The surface we are looking at belongs to 3,4-dihydroxy-2-butanone 4-phosphate synthase from Methanothermobacter thermautotrophicus. It consists mainly of the enzyme's C-terminal helix and the loops beside it, and a 71-residue minibinder lies across them.

Here is the target: MEIVIMIQEALKALRRGEIVLVFDADNRERETDMIVAAEKIKPEHIRIMRNDAGGLICVPVSWENSEKLGIPYMTDIMEEASGRYPVLGKLSPHDIPYDEKSAFSITVNHRKTFTGITDNDRALTIGELAGICRDDRHESFGDLFRSPGHVTLLRAADGHVLRRGGHTEMSIALMEMAGLTGVAVCCEMMDDRTGNSLSTEDAMKYAREHDLIFMSGAELIESYMEFRS

And here is our starting binder: SIESDPWVMSIVFRLAAKRIAKRGFPVTDEALREVNRELREELGVYPSAKVDFDEDMADAKAYVDRLAAAQ

Structure prediction before any mutation:
Amino acid sequence: MEIVIMIQEALKALRRGEIVLVFDADNRERETDMIVAAEKIKPEHIRIMRNDAGGLICVPVSWENSEKLGIPYMTDIMEEASGRYPVLGKLSPHDIPYDEKSAFSITVNHRKTFTGITDNDRALTIGELAGICRDDRHESFGDLFRSPGHVTLLRAADGHVLRRGGHTEMSIALMEMAGLTGVAVCCEMMDDRTGNSLSTEDAMKYAREHDLIFMSGAELIESYMEFRS
Amino acid sequence: SIESDPWVMSIVFRLAAKRIAKRGFPVTDEALREVNRELREELGVYPSAKVDFDEDMADAKAYVDRLAAAQ
Repeated sequence: MEIVIMIQEALKALRRGEIVLVFDADNRERETDMIVAAEKIKPEHIRIMRNDAGGLICVPVSWENSEKLGIPYMTDIMEEASGRYPVLGKLSPHDIPYDEKSAFSITVNHRKTFTGITDNDRALTIGELAGICRDDRHESFGDLFRSPGHVTLLRAADGHVLRRGGHTEMSIALMEMAGLTGVAVCCEMMDDRTGNSLSTEDAMKYAREHDLIFMSGAELIESYMEFRS
Repeated sequence: SIESDPWVMSIVFRLAAKRIAKRGFPVTDEALREVNRELREELGVYPSAKVDFDEDMADAKAYVDRLAAAQ
């Protein structure tokens, strides 16, 4: 009952263009991300994320949208190029302590941006990406965007949270349940005092002070399984 | 069919436990295995080789006990 109430409030908040907070798990990264729908992005969201979260502002892209855009995993690019640049083979991320795979893809800017890094420019890049995915105009991607850029794309796994419980897949599960385009924006919450990830307790305090929804990854994944079943 | 990581599969067991408890039945290992199998078929998933069913069933039982205590 409590989980059902929490998920419905989170979906409503996302449809209104509000940020929600999602904590993954004690046995994973123990990190809370700010998440908002990419099709609802505003420069204010970028400002809030860079000031109050402080992590890397990334854009999870659903598996289906990633296939239609043609974006690869960065590790696949590096592997393919390692014949010419051998160090790329040595940089393999085989020893990541909490995950077996990187979701990182390419970085982009929309061609209409100036520097690409400002709150306005990143919101433009993200909003236009969500727009072409929503409107099924994926073939325009190469004409409208350039790479590298200042907006980091993350490619969600085939099967999303049914395959793995990363923030990338959890963000996309939220978009799907909310009936929103399969593109999200996320940013990890950092602790300025310690230089580490913000504690769950402090993330919950932030949520209360700002009237934001806070939920656990376990709650989210369970809700998604019921949504799919 | 999708191969689920260990954490995701532990959530399938939790969902199974909730369904058994909601129906008013004891949450036994036998019932958990049966309902988990039904759920895996519904969701189109299978467990990775790293999944520990005994650990997941113990977790699922503890989970529903915590839910009942909170009511």

Every structure and binding effect here comes from computation, and none is measured. Each design is made from the best so far, which we call the reference. Residue numbers above 71 always belong to the target, and I will say so when a lower one does.

## Design 1: I11Y

Against the reference, I11Y is predicted to leave us with a far poorer binder. Ile11, on the binder's first helix, sits against Ala218, Ile221, Glu222 and Met225 of the target helix. With tyrosine there, the binder cannot be placed reliably, perhaps because the ring is too large to fit between the helices. We keep isoleucine.

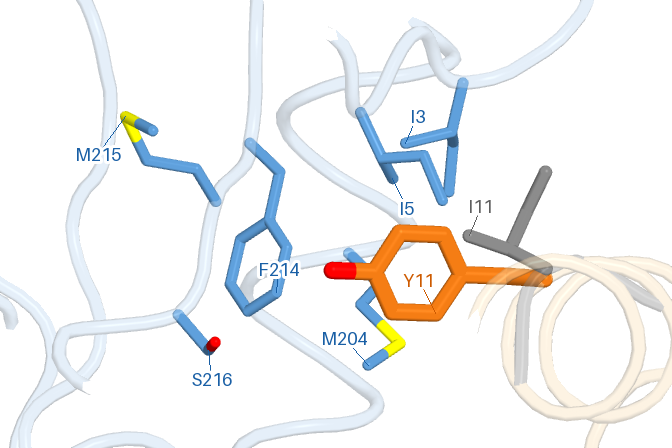
I11Y, with the old binder laid onto the new pose, shows the old side chain in gray, the new in orange, and target residues including Ile3, Met204 and Phe214 in blue. The close-ups each come from a single predicted structure, whose polar contacts are dashed; the discussion ignores those that don't recur across predictions.

## Design 2: W7Y

In the W7Y variant, the binder's predicted hold on the target is much stronger. Trp7, also on the first helix, touches the target's Asp24, Ala25, Arg28, Gly165, Gly217, Ala218 and Ile221. Tyrosine keeps Gly165 and Ile221, shifts to target Asp26 and Asn27, and hydrogen-bonds to the backbone of Ala218. The smaller ring may fit this pocket better, even though binder Asp5 loses a hydrogen bond and binder Lys50 a salt bridge. This becomes the reference.

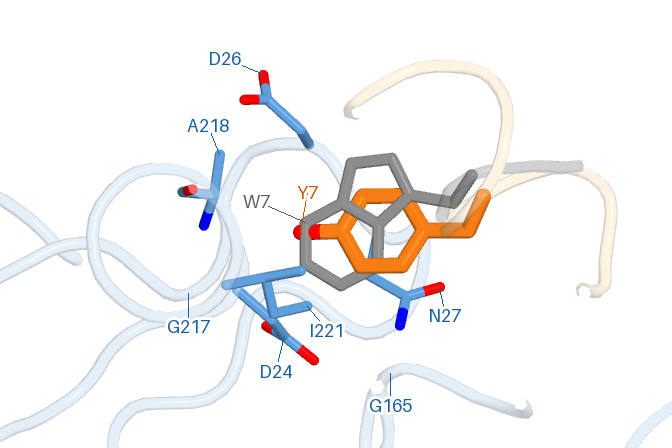
W7Y is shown with target Asp26, Asn27, Gly165, Ala218 and Ile221.

## Design 3: Y7H

The Y7H variant is expected to associate far less readily than the reference. Where tyrosine bridges the target's loops and helix, histidine yields no dependable pose. Its smaller, more polar ring probably fills the pocket poorly, and Tyr7 stays.

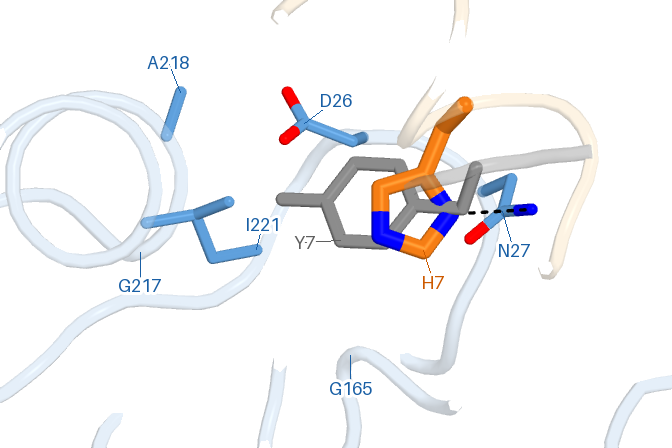
Y7H is shown with target Asp26, Asn27, Gly165 and Ile221.

## Design 4: L43W

L43W is predicted to make the binder much poorer. Leu43, on the second helix, rests on Met225. Tryptophan keeps that contact and adds a hydrogen bond to Ser229, but binder Ile2 leaves Gly159 and binder Val8 leaves Leu162. The bulky ring seems to buy a local contact at the expense of the wider fit, so we retain leucine.

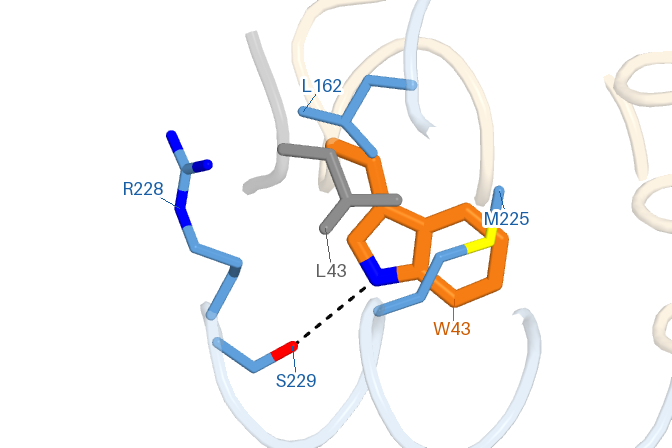
L43W appears beside target Leu162, Met225 and Ser229.

## Design 5: V8I

With V8I, the computed hold on the target is about the same. Val8, on the first helix, lies against Leu162 and Arg164, and isoleucine also reaches Val161 and Ile221. There is apparently room for another carbon, but the added contacts bring no clear benefit. The reference keeps valine.

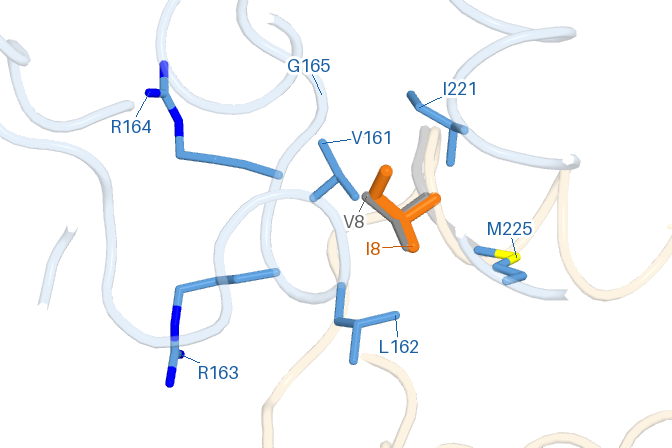
V8I appears among target Val161, Leu162, Arg164 and Ile221.

## Design 6: L15K

The L15K variant is modelled as associating much less readily. Leu15, further along the first helix, leans on Glu226. You might expect lysine to pair with that glutamate, yet no trustworthy pose emerges. Leucine's nonpolar packing may matter more than a possible charge pair, and we keep it.

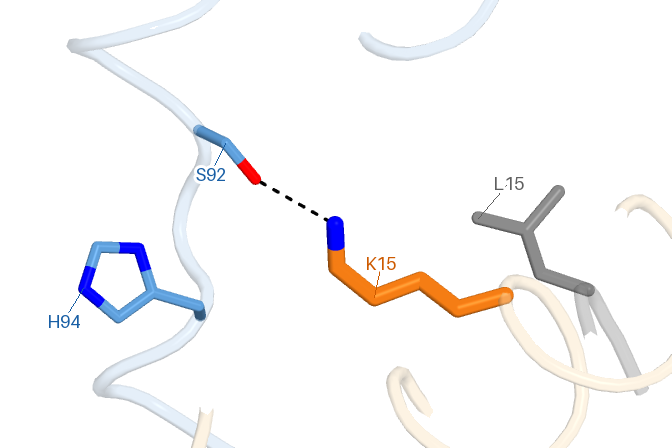
L15K is drawn with target Ser92 and His94, the old binder laid onto the new pose.

## Design 7: V12A

Against the reference, V12A is predicted to give a slightly better binder. This first-helix position touches Met225 before and after. Elsewhere, binder Leu43 gains Leu162 and Arg228, and binder Glu42 meets Ser229, while Tyr7 loses its hydrogen bond to Ala218. A smaller side chain may let the second helix settle closer, and alanine also suits helices well. We carry Ala12 forward.

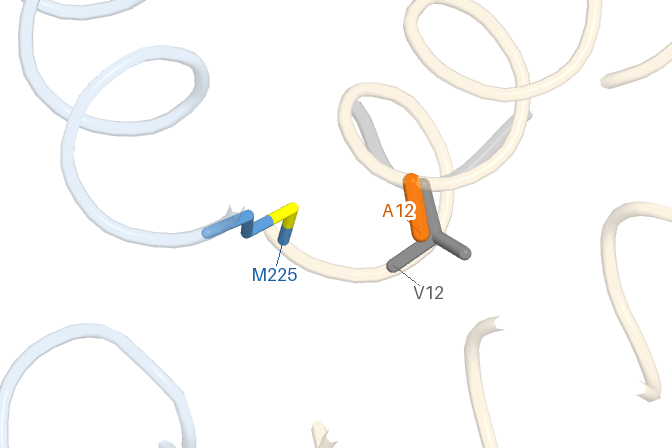
V12A is shown next to target Met225.

## Design 8: S4D, E42Q and V45W

In the variant with S4D, E42Q and V45W, the predicted hold is far weaker. Ser4, on the first strand, hydrogen-bonds to the backbone of Leu162, whereas aspartate finds no lasting partner. Gln42, on the second helix, only grazes Ser229. Trp45, on the second strand, keeps valine's contact with Leu162 and adds Met225. Binder Asp5 also loses its backbone bond to Arg163. A loosened N-terminal segment is a plausible cause, but we cannot single out an edit, and none is kept.

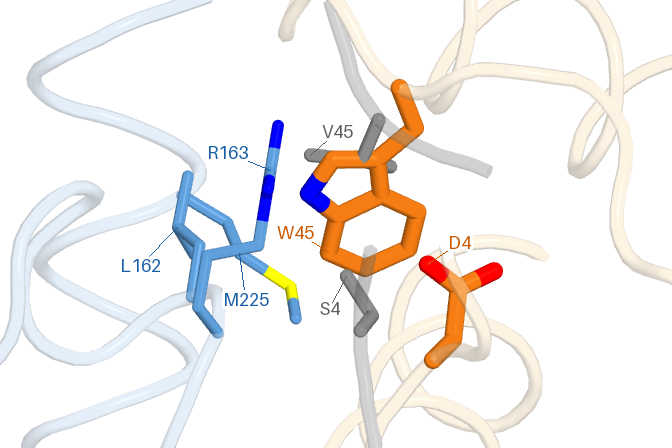
V45W and S4D are shown with target Leu162, Arg163 and Met225.

## Design 9: K18E, L43I and Y63H

With K18E, L43I and Y63H, the binder is expected to associate far less readily. Lys18 on the first helix forms a salt bridge with Glu222, and Tyr63 on the third hydrogen-bonds to it. Now Glu18 brings a like charge close, and His63 makes no stable contact. Ile43 keeps only Met225, giving up Leu162, Arg228 and Ser229. Any of these could contribute, and the reference stands.

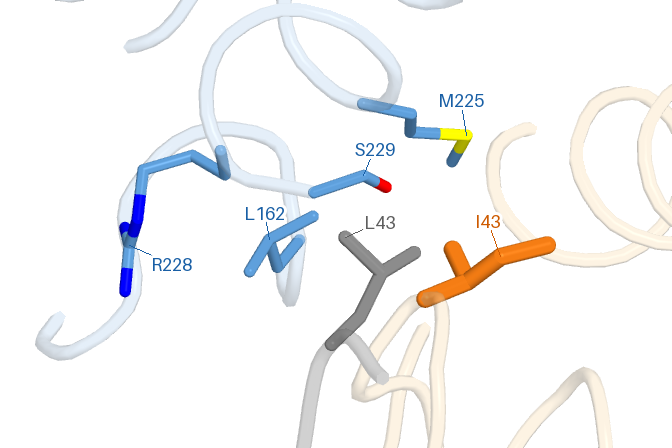
L43I is shown with target Leu162, Met225, Arg228 and Ser229.

## Design 10: L43F

L43F is predicted to leave a much poorer binder. Leucine nestles among Leu162, Met225, Arg228 and Ser229, while phenylalanine leaves the binder's position uncertain. Together with the tryptophan result, this suggests that aromatic rings fit badly here. Leu43 stays.

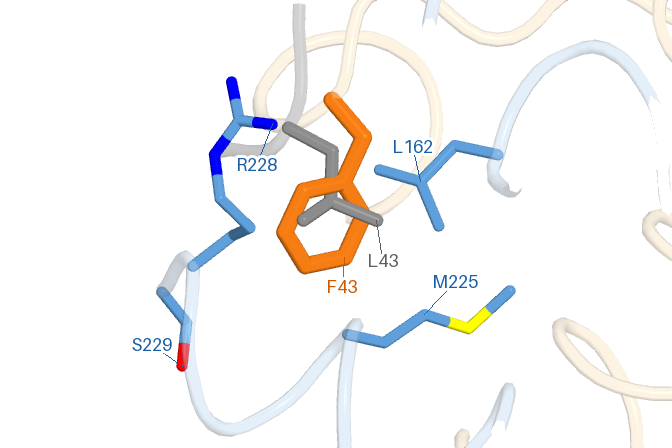
L43F appears among target Leu162, Met225, Arg228 and Ser229.

## Design 11: Y7F, I11V and D56N

With Y7F, I11V and D56N, the modelled hold is slightly stronger. Tyr7 by now touches target Asn27, Gly165 and Ile221. Phenylalanine gives up Asn27 but adds target Asp24, Ala25, Arg28, Gly217 and Ala218, and binder Asp5 regains its hydrogen bond to Gly165. Val11 keeps all of isoleucine's partners, while position 56, on the third helix, has no steady contact either way. Dropping the hydroxyl may seat the ring better, though that edit is not isolated. All three enter the reference.

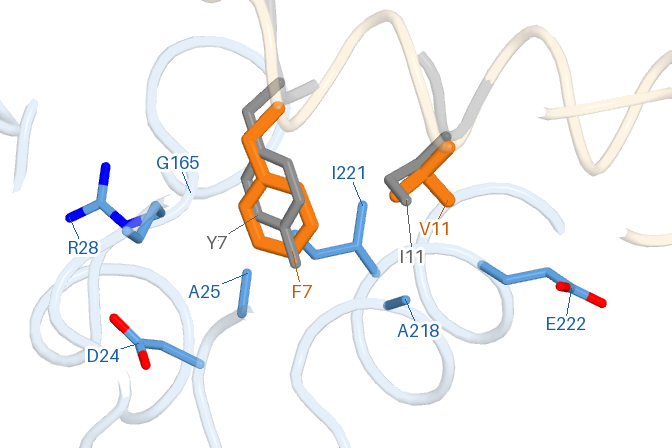
Y7F and I11V are shown with target Asp24, Arg28, Ala218, Ile221 and Glu222.

## Design 12: D5W

The D5W variant is predicted to associate much less readily. Asp5, in the loop before the first helix, pairs backbone to backbone with Arg163, rests on Arg164 and hydrogen-bonds to the backbone of Gly165. Tryptophan trades those bonds for one to the Val161 backbone and reaches Met170, while binder Ile2 loses Gly159, Leu162 and Arg163. Aspartate probably holds this segment in register, and we keep it.

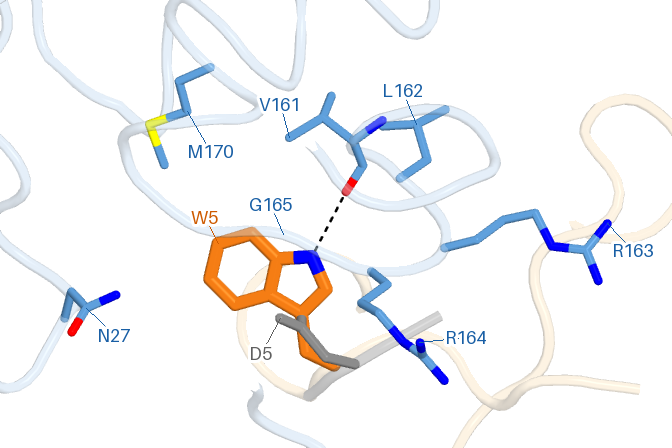
D5W is shown with target Val161, Arg163, Arg164, Gly165 and Met170.

## Design 13: A12H, L43M and Y63H

Together, A12H, L43M and Y63H are predicted to make a far poorer binder. His12 touches Met225, as alanine does. Met43 keeps Met225 but exchanges Leu162 and Arg228 for Ser229, and His63 again lacks tyrosine's bond to Glu222. Lost packing and the lost bond may both matter. We keep none of these edits.

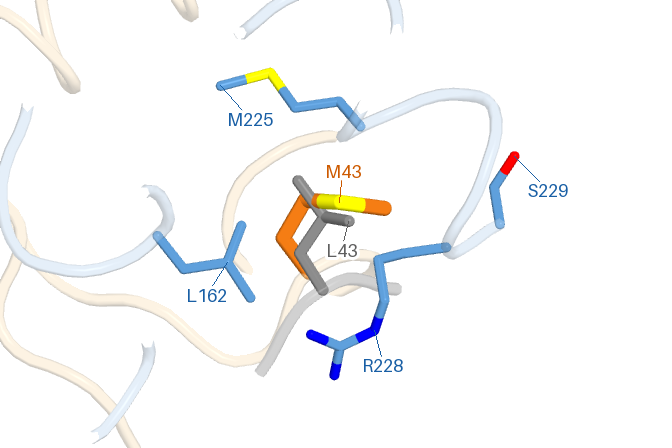
L43M appears beside target Leu162, Met225, Arg228 and Ser229.

## Design 14: F7R

In the F7R variant, the computed hold is much weaker. Phenylalanine lies among target Ala25, Gly165, Ile221 and their neighbours, whereas arginine gives no reliable pose. Even with target Asp24 nearby, burying a flexible, charged side chain is probably costly. Phe7 stays.

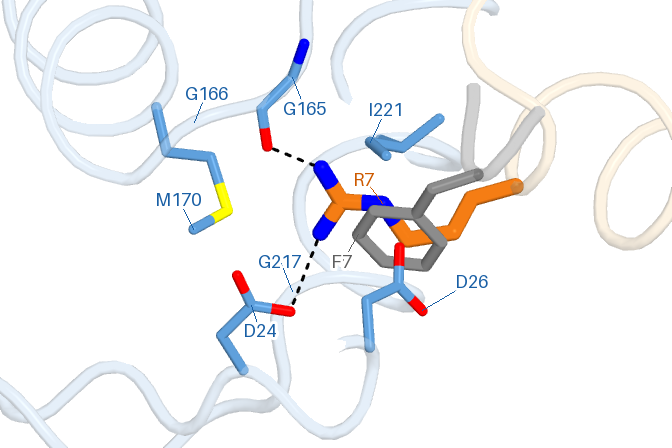
F7R is drawn with target Asp24, Asp26, Gly165 and Ile221.

## Design 15: S4I

The S4I variant is expected to associate far less readily. Isoleucine has no hydroxyl, and it merely brushes Leu162 and Arg163. Serine's bond to the Leu162 backbone disappears, and binder Asp5 switches its backbone pairing from Arg163 to Leu162. This suggests that serine helps align the strand, and we retain it.

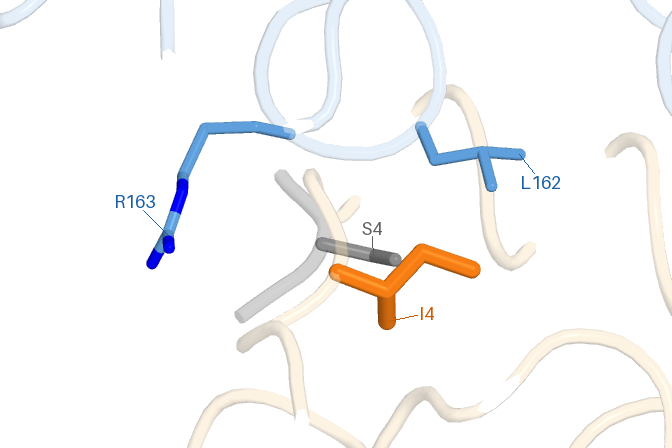
S4I is shown with target Leu162 and Arg163.

## Design 16: E3W, A12L and R14M

Against the reference, E3W, A12L and R14M are predicted to leave a much poorer binder. Position 3, on the first strand, hardly meets the target before or after. Leu12 still touches Met225, and Met14, on the first helix, loses only arginine's glancing contact with Ala218. These local changes explain little, although binder Ile2 again loses its packing against the target loop. The reference is unchanged.

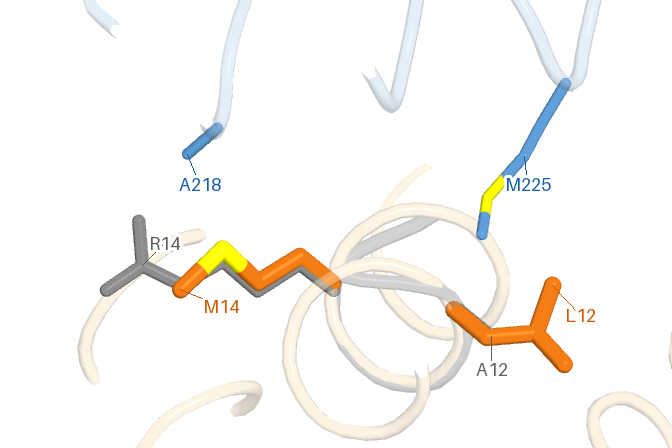
A12L and R14M appear with target Ala218 and Met225.

## Design 17: F7W, V11I and A12V

With F7W, V11I and A12V, which restore the starting residues, the predicted hold is far weaker. Positions 11 and 12 keep their partners. Trp7 gains target Asn27 and Met170 but loses target Asp24, Ala25 and Ala218. Further along, binder Leu15 leaves Glu226, and Lys18 no longer lies against Glu222. The combined bulk may shift the first helix, so we keep the smaller residues.

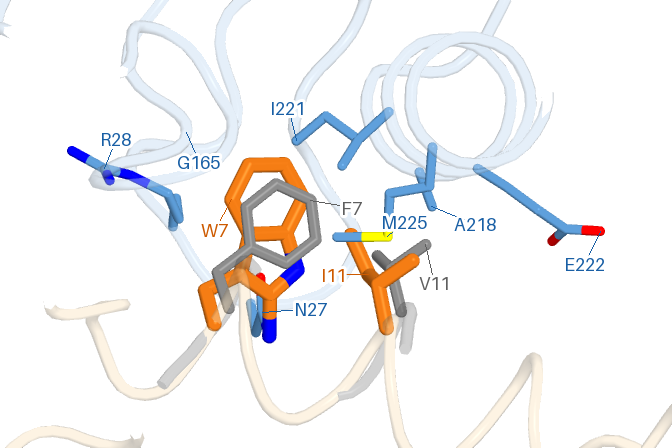
F7W and V11I are shown with target Asn27, Arg28, Ile221 and Met225.

## Design 18: E3D, D5W and R19N

The variant with E3D, D5W and R19N is modelled as associating much less readily, and it has no dependable pose to inspect. In the reference, Glu3 is peripheral, Asp5 bonds to the target loop, and Arg19, on the first helix, forms a salt bridge with Glu226 and a hydrogen bond with Ser229. D5W is already damaging alone and may be enough to explain this. None is carried forward.

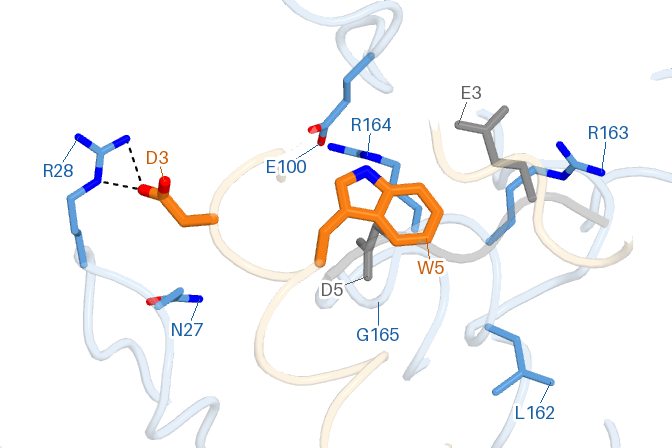
D5W and E3D are drawn with target Arg28, Leu162, Arg163 and Gly165.

## The overall result

The best is design 11, which carries W7F, I11V, V12A and D56N relative to the start. It is predicted to bind far better than the starting binder, with a confidently modelled interface.

Here is its sequence: SIESDPFVMSVAFRLAAKRIAKRGFPVTDEALREVNRELREELGVYPSAKVDFDENMADAKAYVDRLAAAQ

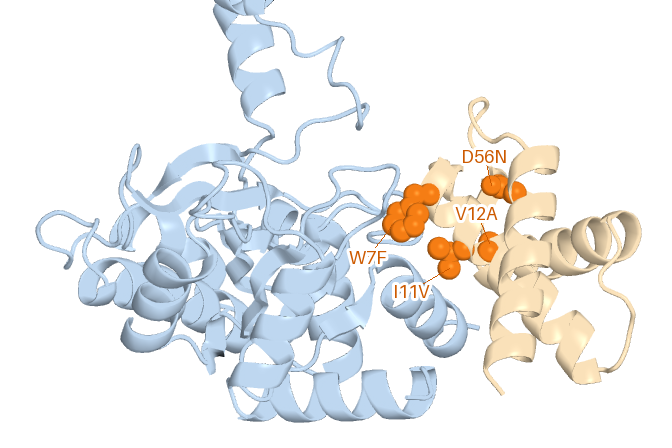
The whole complex has the target in pale blue, the binder in pale orange, and side chains that differ from the start as orange spheres.

So what does this target want? The predictions favor phenylalanine or tyrosine at binder position 7, in the pocket by Gly165 and Ile221, over tryptophan, histidine or arginine. Along the same helix, they favor compact nonpolar residues: valine or isoleucine at 8 and 11, alanine by a slight margin at 12, and leucine at 15. At 43, beside Met225, leucine fares best of those tried.

Around that core, the favored designs keep Ile2, Ser4 and Asp5 against the target loop around Leu162, with the short polar residues bonding to its backbone. They also keep Lys18 and Tyr63 facing Glu222, and Arg19 facing Glu226, though these are tested only in combined edits. The predictions argue against aromatic bulk at 5, 11 and 43, positive charge at 7 and 15, and giving up the serine at 4.